Side-chain replacements in a nanobody against acylphosphatase

The target was acylphosphatase from Lactobacillaceae: MITNEIIVHGLVQGVGFRFMTKLVADQLHVFGTVENLANGDVRIVAQADSETMTHFLTKIKASPSPSGHVETMQVRELTDVQPLHSFRVTG

The starting nanobody, numbered sequentially along its chain, was: QVQLQESGGGLVQAGGSLRLSCTTSGLTSSIAAMSWFRQAPGEEREFVGAIQRSGGDTDYADSVKGRFTISRDNAKNTFYLQMNSLKTEDTAVYYCAAIVRLSSSRPGFQVYWGQGTQVTVSS

Predicted structure:
Amino acid sequence: MITNEIIVHGLVQGVGFRFMTKLVADQLHVFGTVENLANGDVRIVAQADSETMTHFLTKIKASPSPSGHVETMQVRELTDVQPLHSFRVTG
Amino acid sequence: QVQLQESGGGLVQAGGSLRLSCTTSGLTSSIAAMSWFRQAPGEEREFVGAIQRSGGDTDYADSVKGRFTISRDNAKNTFYLQMNSLKTEDTAVYYCAAIVRLSSSRPGFQVYWGQGTQVTVSS
Repeated sequence: MITNEIIVHGLVQGVGFRFMTKLVADQLHVFGTVENLANGDVRIVAQADSETMTHFLTKIKASPSPSGHVETMQVRELTDVQPLHSFRVTG
Repeated sequence: QVQLQESGGGLVQAGGSLRLSCTTSGLTSSIAAMSWFRQAPGEEREFVGAIQRSGGDTDYADSVKGRFTISRDNAKNTFYLQMNSLKTEDTAVYYCAAIVRLSSSRPGFQVYWGQGTQVTVSS
């Protein structure tokens, strides 16, 4: 199990990005959270095995929303994170 | 494959209400979520709101929260957009979208779009 923080920059707010991220996460069995940041970015916390994480990041980079566009993603591994059991839109 | 039919668009005065309908047909059991988008002339297509088929979770664009409500009637394969307190900036073509699983064995979604229905809000 790996836990990553993913900061997504681009046309990612107001385009259904968080909603579609949750659908993708639930389909792949990724646990975590997604929220809008005040600066216009989206923050994702994702927990999954290594193979699943690779698939998830690929889907996010391609934008899960048909109206969205991802310019950059910054991915950082988090340590000492307790196991999660759902994927939630938090903000 | 899924086919979508919107209805209920038209001309309405600012402050008024309108209800859009979207009827789905075809392989509707593969639908994971239903959504409304809108597009004004010269603008990009904008998310309005969505509802998950499982669990009934909804999400809305900030510009419509508190004014628009998505609901569904699963027996009729229809979902609705109730639009209240309409503003001239709500003028757009409104599209129903079905977010459909690619297959049971392959992750990903395909989006199917309706033809759109015009909503015009006059001052």

All structures and outcomes here were computed, and none was measured.

The first variant combined Gln52→Met and Asp57→Ser in CDR2 with Phe109→His in CDR3. Gln52 had rested against the target's Phe19 and Leu23, Asp57 had grazed its Lys22, and Phe109 had covered its helical Leu23, Val24 and Gln27. Swapping in these residues left a much weaker predicted binder than the starting design. No reliable complex emerged, but polar histidine may have suited the largely aliphatic patch poorly.

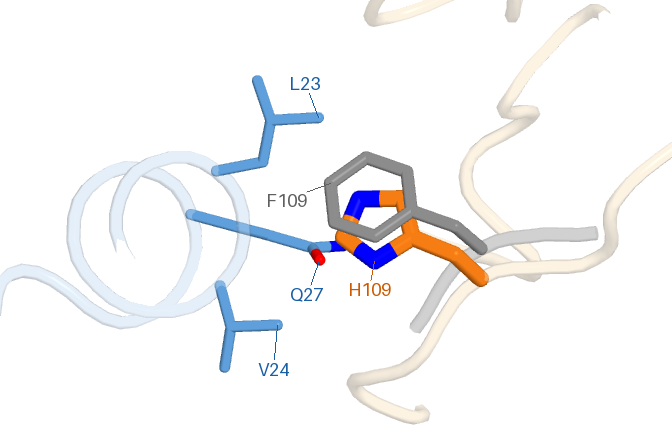
Phe109→His, with the old side chain gray, the new one orange, and target Leu23, Val24 and Gln27 blue. Dashes in these pictures mark polar contacts in a single prediction; only those that persist from model to model count as bonds in the text.

Phe109→Arg and Val111→Trp, also made in the starting design, replaced that ring and a CDR3 valine lying against target Pro66. Per the model, the pair probably enhanced recognition, and it became the best design so far. The nanobody shifted, and Trp111 reached target Met20 as well as Pro66, while Arg109 found no lasting partner. Binder Gln110 took over from Gly108 in hydrogen bonding to target Gln27, and some contact with target Leu23 and Leu28 was lost. The broad indole plausibly supplied the gain, although it was not tested alone.

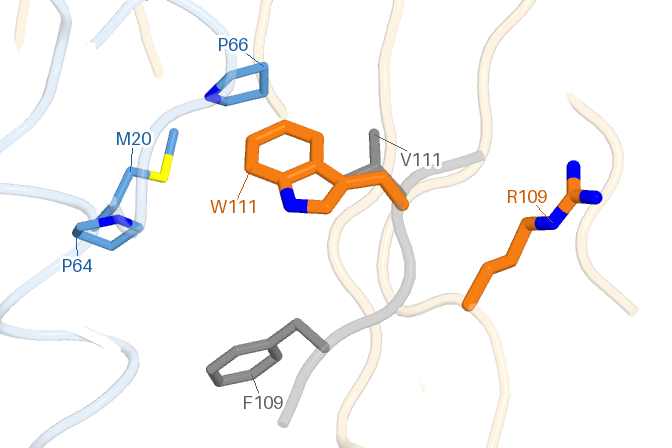
Phe109→Arg and Val111→Trp near target Met20, Pro64 and Pro66, with the old binder superimposed on the new pose.

The next variant carried Ser35→Pro in CDR1, Asp59→Glu in CDR2 and Ile99→Val in CDR3. On the target, Ser35 had brushed Met20, Asp59 had met Phe19, and Ile99 had lain against Met20 and Leu23. The prediction classed this variant as strongly affinity-lowering. The new residues kept those partners, Pro35 more closely, but binder Gln110 lost its hydrogen bond. That small change hardly explained the drop; proline may have strained the backbone.

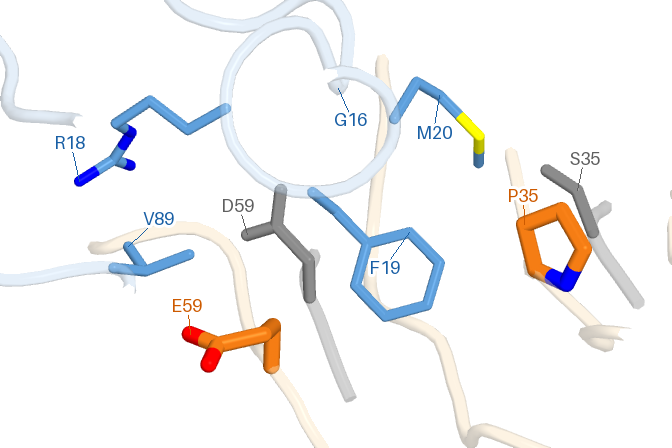
Asp59→Glu and Ser35→Pro with target Gly16, Arg18, Phe19, Met20 and Val89.

Ser30→Arg, Asp57→Ser and Trp111→Thr were examined together. Ser30 in CDR1 had lacked a steady partner, Asp57 had skimmed target Phe19 and Lys22, and Trp111 had spanned target Met20 and Pro66. Predicted binding was greatly diminished. The nanobody could not be placed with confidence, perhaps because threonine was too small to replace the indole.

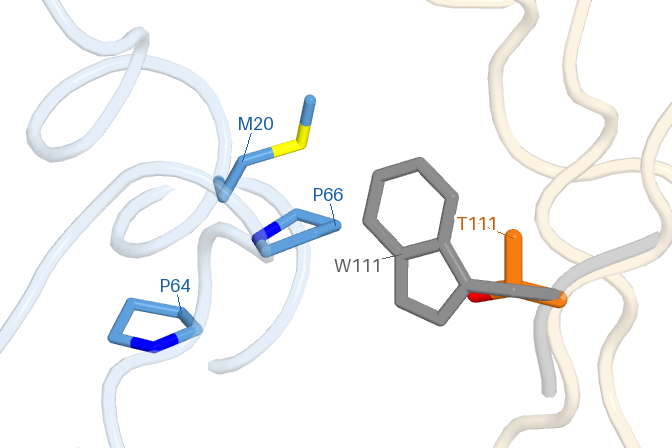
Trp111→Thr, overlaid on the earlier design's pose, beside target Met20, Pro64 and Pro66.

Ser35→Ile and Gln52→Trp enlarged one residue at the fringe of target Met20 and another resting on target Phe19. They rendered the nanobody far less potent in modelled binding. No dependable arrangement was found, so crowding by the larger side chains remained a conjecture.

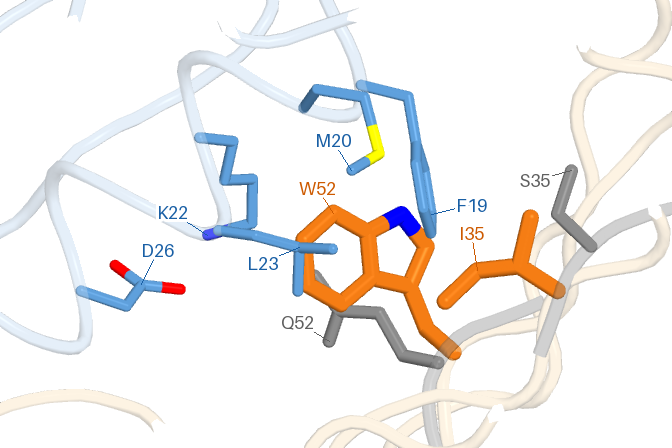
Gln52→Trp and Ser35→Ile with target Phe19, Met20, Lys22, Leu23 and Asp26.

Ala50→Leu, Asp59→Glu and Arg101→Lys altered two CDR2 residues touching target Phe19 and a CDR3 residue just reaching target Gln27. The sequence containing them was predicted to bind much more loosely. Its contacts were uncertain, but there may have been too little room for leucine beside the target's ring.

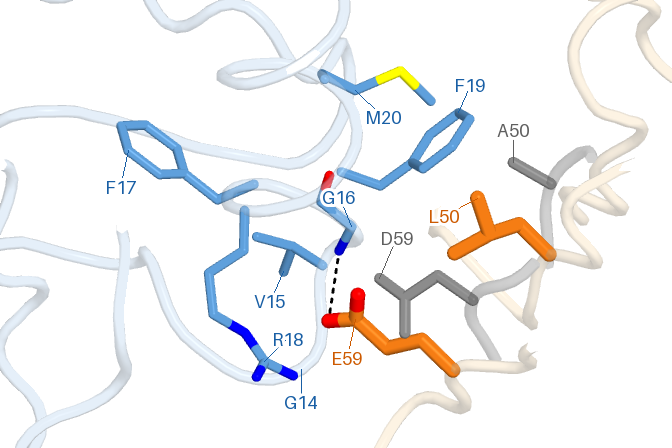
Asp59→Glu and Ala50→Leu beside the target stretch from Gly14 to Met20.

Another variant joined Ala33→Asp in CDR1 with Asp59→Met and Trp111→Tyr. On the target, Ala33 had contacted Phe19 and Leu23, Asp59 had met Phe19, and Trp111 had covered Met20 and Pro66. Introducing the three left a far weaker computed binder. No convincing complex formed, and burying a carboxylate at position 33 against hydrophobic residues was one likely cost.

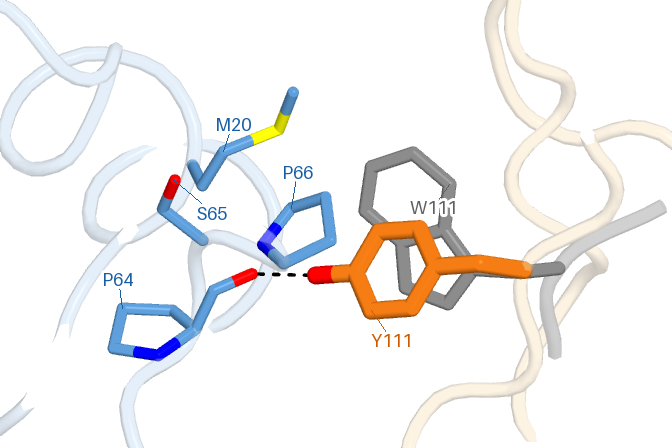
Trp111→Tyr with target Met20, Pro64, Ser65 and Pro66.

Asp57→Trp and Thr58→Trp changed CDR2 neighbours that had only grazed target Phe19 and, for Asp57, Lys22. According to the model, they probably impaired recognition severely. Trp57 settled against target Phe19 and Val89, while Trp58 stayed marginal. The added contacts did not account for the result, though adjacent indoles may have been hard to accommodate.

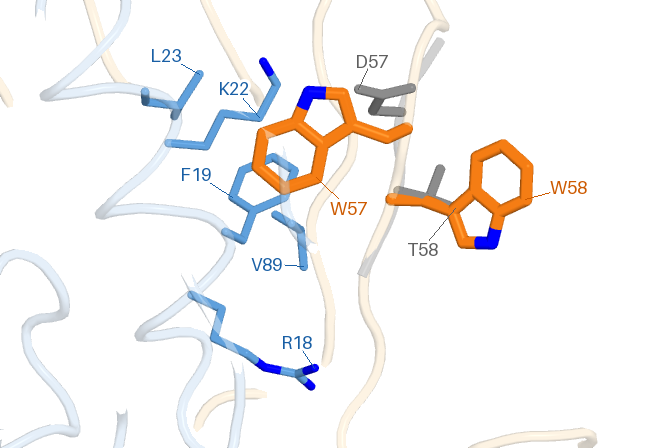
Asp57→Trp and Thr58→Trp with target Arg18, Phe19, Lys22, Leu23 and Val89.

Asp57→Leu, Asp59→Gln and Arg109→Phe came next. Asp57 had skirted target Phe19 and Lys22, Asp59 had leaned on that same ring, and Arg109 had held no stable contact. The variant was rated affinity-enhancing in the prediction and became the best design so far, retaining Trp111. In a shifted pose, Leu57 met target Phe19, Lys22 and Val89, while Gln59 touched Phe19 and hydrogen bonded to its backbone. Phe109 covered target Met20, Leu23, Val24 and Gln27.

The nanobody's framework also adjusted: Phe37 moved from target Pro66 to Val15, Phe47 gained a backbone hydrogen bond with target Gly14, and Arg45 lost one to target Ser67. Target Leu23 exchanged binder Ala33 for Gln52. Removing two carboxylates beside an aromatic ring and restoring hydrophobic cover on the helix could both have helped.

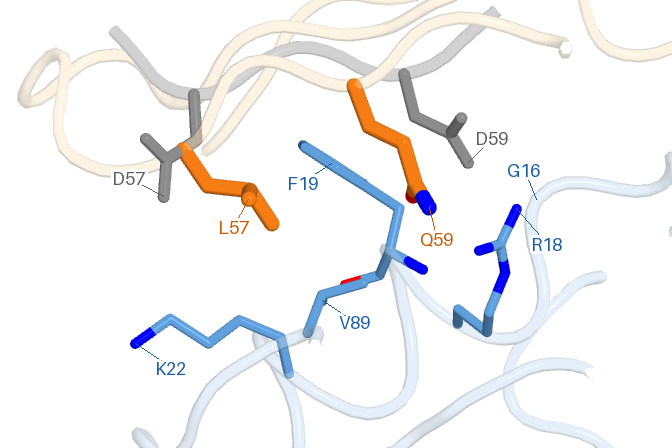
Asp59→Gln and Asp57→Leu with target Gly16, Arg18, Phe19, Lys22 and Val89.

Ile99→Thr and Gly108→Pro were made in this design, where Ile99 had adjoined target Met20 and the Gly108 backbone had hydrogen bonded to target Gln27. Computed binding was sharply reduced. Thr99 only brushed target Met20 and Leu23, and Pro108 lost the bond and grazed target Lys59. Contacts with target Gly14, Val15 and Leu28 were also lost. Threonine's smaller nonpolar surface and proline's rigid backbone, which lacks an amide hydrogen, were both plausible causes.

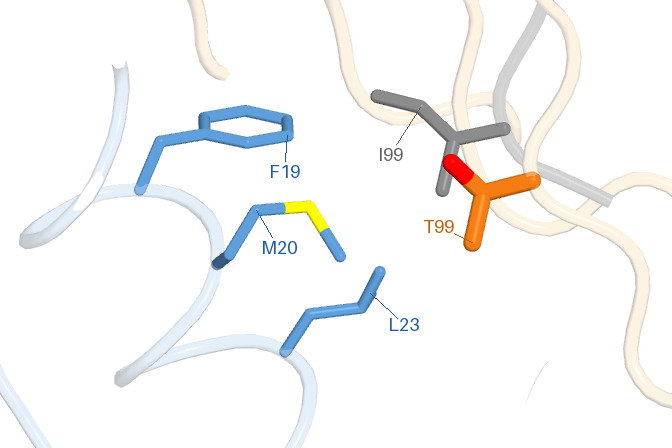
Ile99→Thr beside target Phe19, Met20 and Leu23.

Ala33→Ser, Gln59→Asp and Trp111→Ser replaced two partners of target Phe19 and the indole over target Met20 and Pro66. They made the nanobody much less potent in predicted binding. No trustworthy structure resulted, but small polar residues presumably matched both hydrophobic patches poorly.

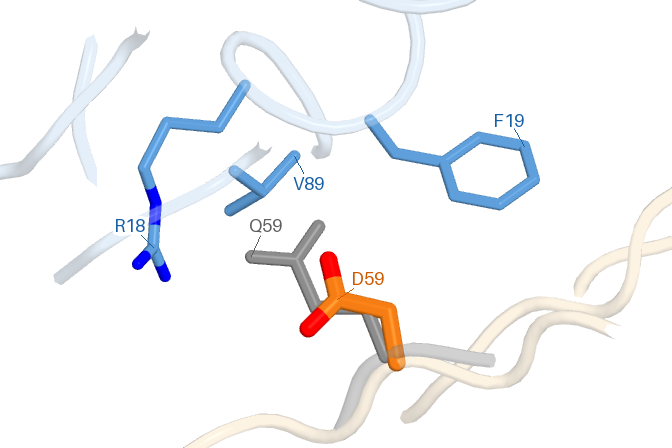
Gln59→Asp, overlaid on the earlier design's pose, with target Arg18, Phe19 and Val89.

Ala50→Ser and Gly108→Leu changed the alanine against target Phe19 and the glycine bonded to target Gln27. In the model, this sequence bound far more loosely. Its placement was unresolved; a hydroxyl may have been unwelcome by the ring, or CDR3 may have needed glycine's flexibility.

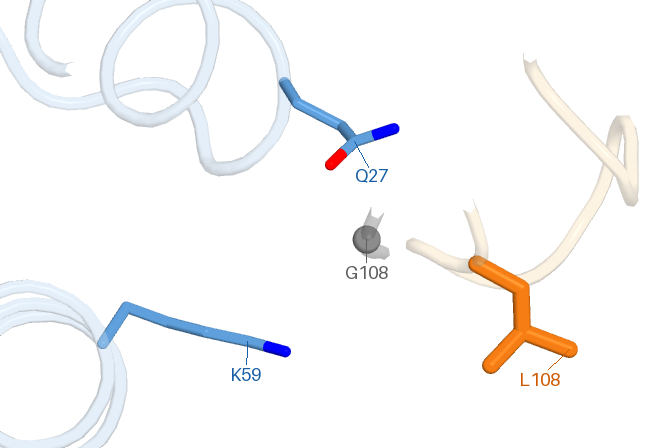
Gly108→Leu, overlaid on the earlier design's pose, near target Gln27 and Lys59.

Gln52→Arg, Gln59→Asp and Trp111→Thr followed. On the target, Gln52 had touched Phe19 and Leu23, Gln59 had bonded to the Phe19 backbone, and Trp111 had bridged Met20 and Pro66. Swapping them in gave a much weaker expected binder. With no credible complex to inspect, new charges around the target's ring and loss of the indole remained possible reasons.

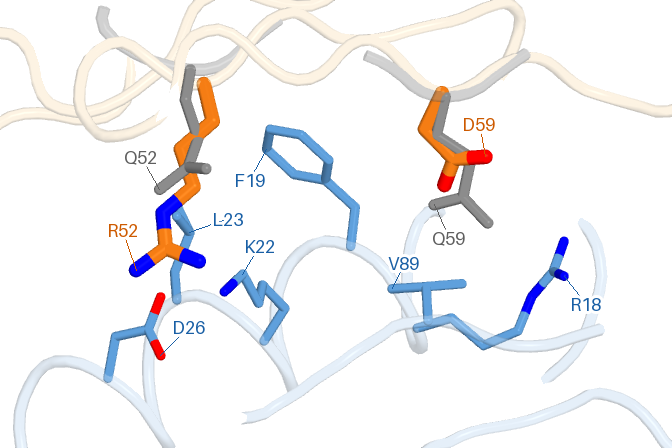
Gln52→Arg and Gln59→Asp, overlaid on the earlier design's pose, with target Arg18, Phe19, Lys22, Leu23 and Asp26.

Gln52→Tyr, Gln59→Asp and Trp111→Ile replaced the same partners of target Phe19, Leu23, Met20 and Pro66. Per the model, recognition was probably greatly impaired. Tyr52 hydrogen bonded to the backbone of target Phe19 and lay against Phe19, Lys22 and Leu23, but Asp59 made only glancing contacts and Ile111 kept Pro66 alone. Binder Leu57 lost target Phe19 and Val89. These losses apparently outweighed the tyrosine's contacts and others gained by binder Ala33, Phe47 and Ile99.

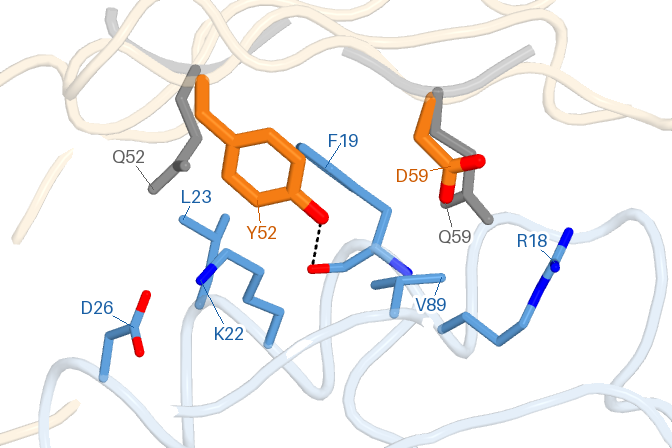
Gln52→Tyr and Gln59→Asp with target Arg18, Phe19, Lys22, Leu23, Asp26 and Val89.

Ile51→Val and Gln59→Leu altered a CDR2 residue at the margin of target Phe19 and the glutamine bonded to its backbone. The variant was predicted to be affinity-enhancing and became the best design so far. Val51 remained peripheral, while Leu59 gave up the hydrogen bond and lay against target Arg18 and Phe19. Binder Gln52 gained contact with target Lys22 and a hydrogen bond to target Asp26. Leucine probably suited the ring and the arginine's aliphatic stem, although a contribution from Val51 could not be excluded.

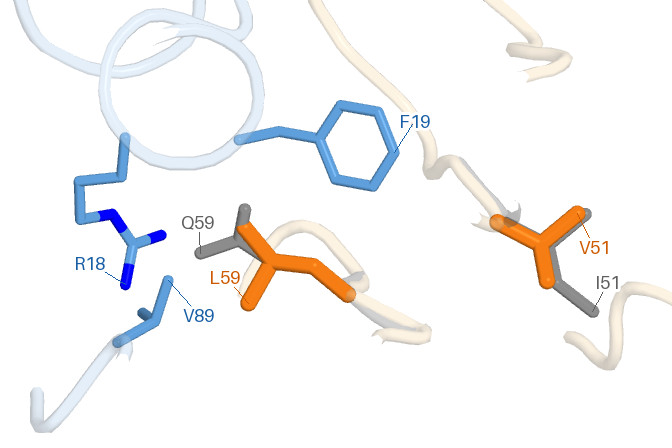
Gln59→Leu and Ile51→Val with target Arg18, Phe19 and Val89.

Leu59→Tyr and Arg101→Leu were then examined, replacing the leucine against target Arg18 and Phe19 and an arginine skimming target Gln27. Modelled binding was greatly diminished. Tyr59 met target Phe19, Lys22 and Val89, and Leu101 stayed marginal. Binder Phe47 gained contact with target Phe19, but Gln52 and Leu57 lost it, and Leu57 also lost Lys22. The bulkier tyrosine may have displaced its neighbours.

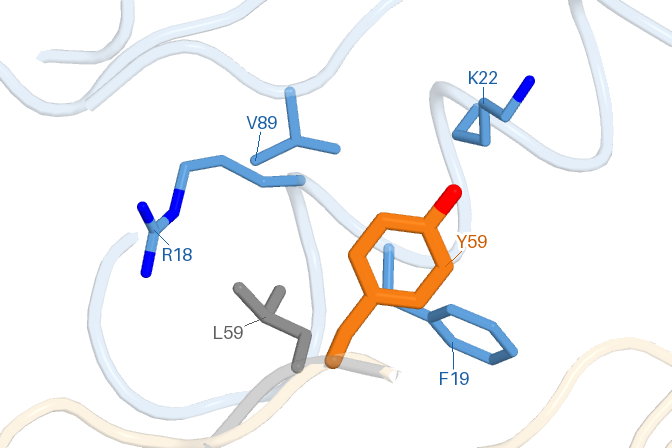
Leu59→Tyr with target Arg18, Phe19, Lys22 and Val89.

The best design overall carried Ile51→Val, Asp57→Leu, Asp59→Leu and Val111→Trp. It had a confidently modelled interface and was predicted to bind far better than the starting nanobody.

Its sequence was: QVQLQESGGGLVQAGGSLRLSCTTSGLTSSIAAMSWFRQAPGEEREFVGAVQRSGGLTLYADSVKGRFTISRDNAKNTFYLQMNSLKTEDTAVYYCAAIVRLSSSRPGFQWYWGQGTQVTVSS

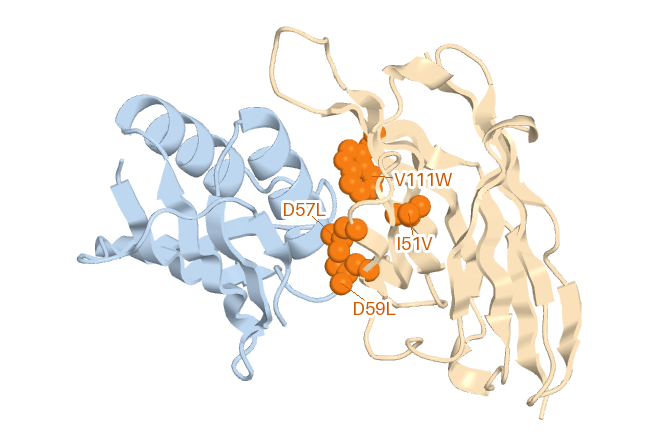
The final complex, with the target pale blue, the binder pale orange, and side chains differing from the start as orange spheres.

Because replacements always came in groups, preferences at single positions were inferences. The predictions favored closely fitted hydrophobic cover over the target helix bearing Phe19, Met20 and Leu23. Around Phe19, this meant small alanines at binder positions 33 and 50, leucines at 57 and 59, and a glutamine at 52 that also bonded to target Asp26. In CDR3, they favored aliphatic Ile99 against target Met20, aromatic Phe109 along the helix, and Trp111 spanning target Met20 and Pro66, although one improved variant had done without Phe109. Binder Gly108 and Phe47 supplied backbone hydrogen bonds to target Gln27 and Gly14, and the framework rings of Phe37 and Phe47 covered target Val15. The predictions disfavored variants that added charge or large aromatic residues around target Phe19, shrank binder Trp111 or Ile99, or gave binder Gly108 a side chain.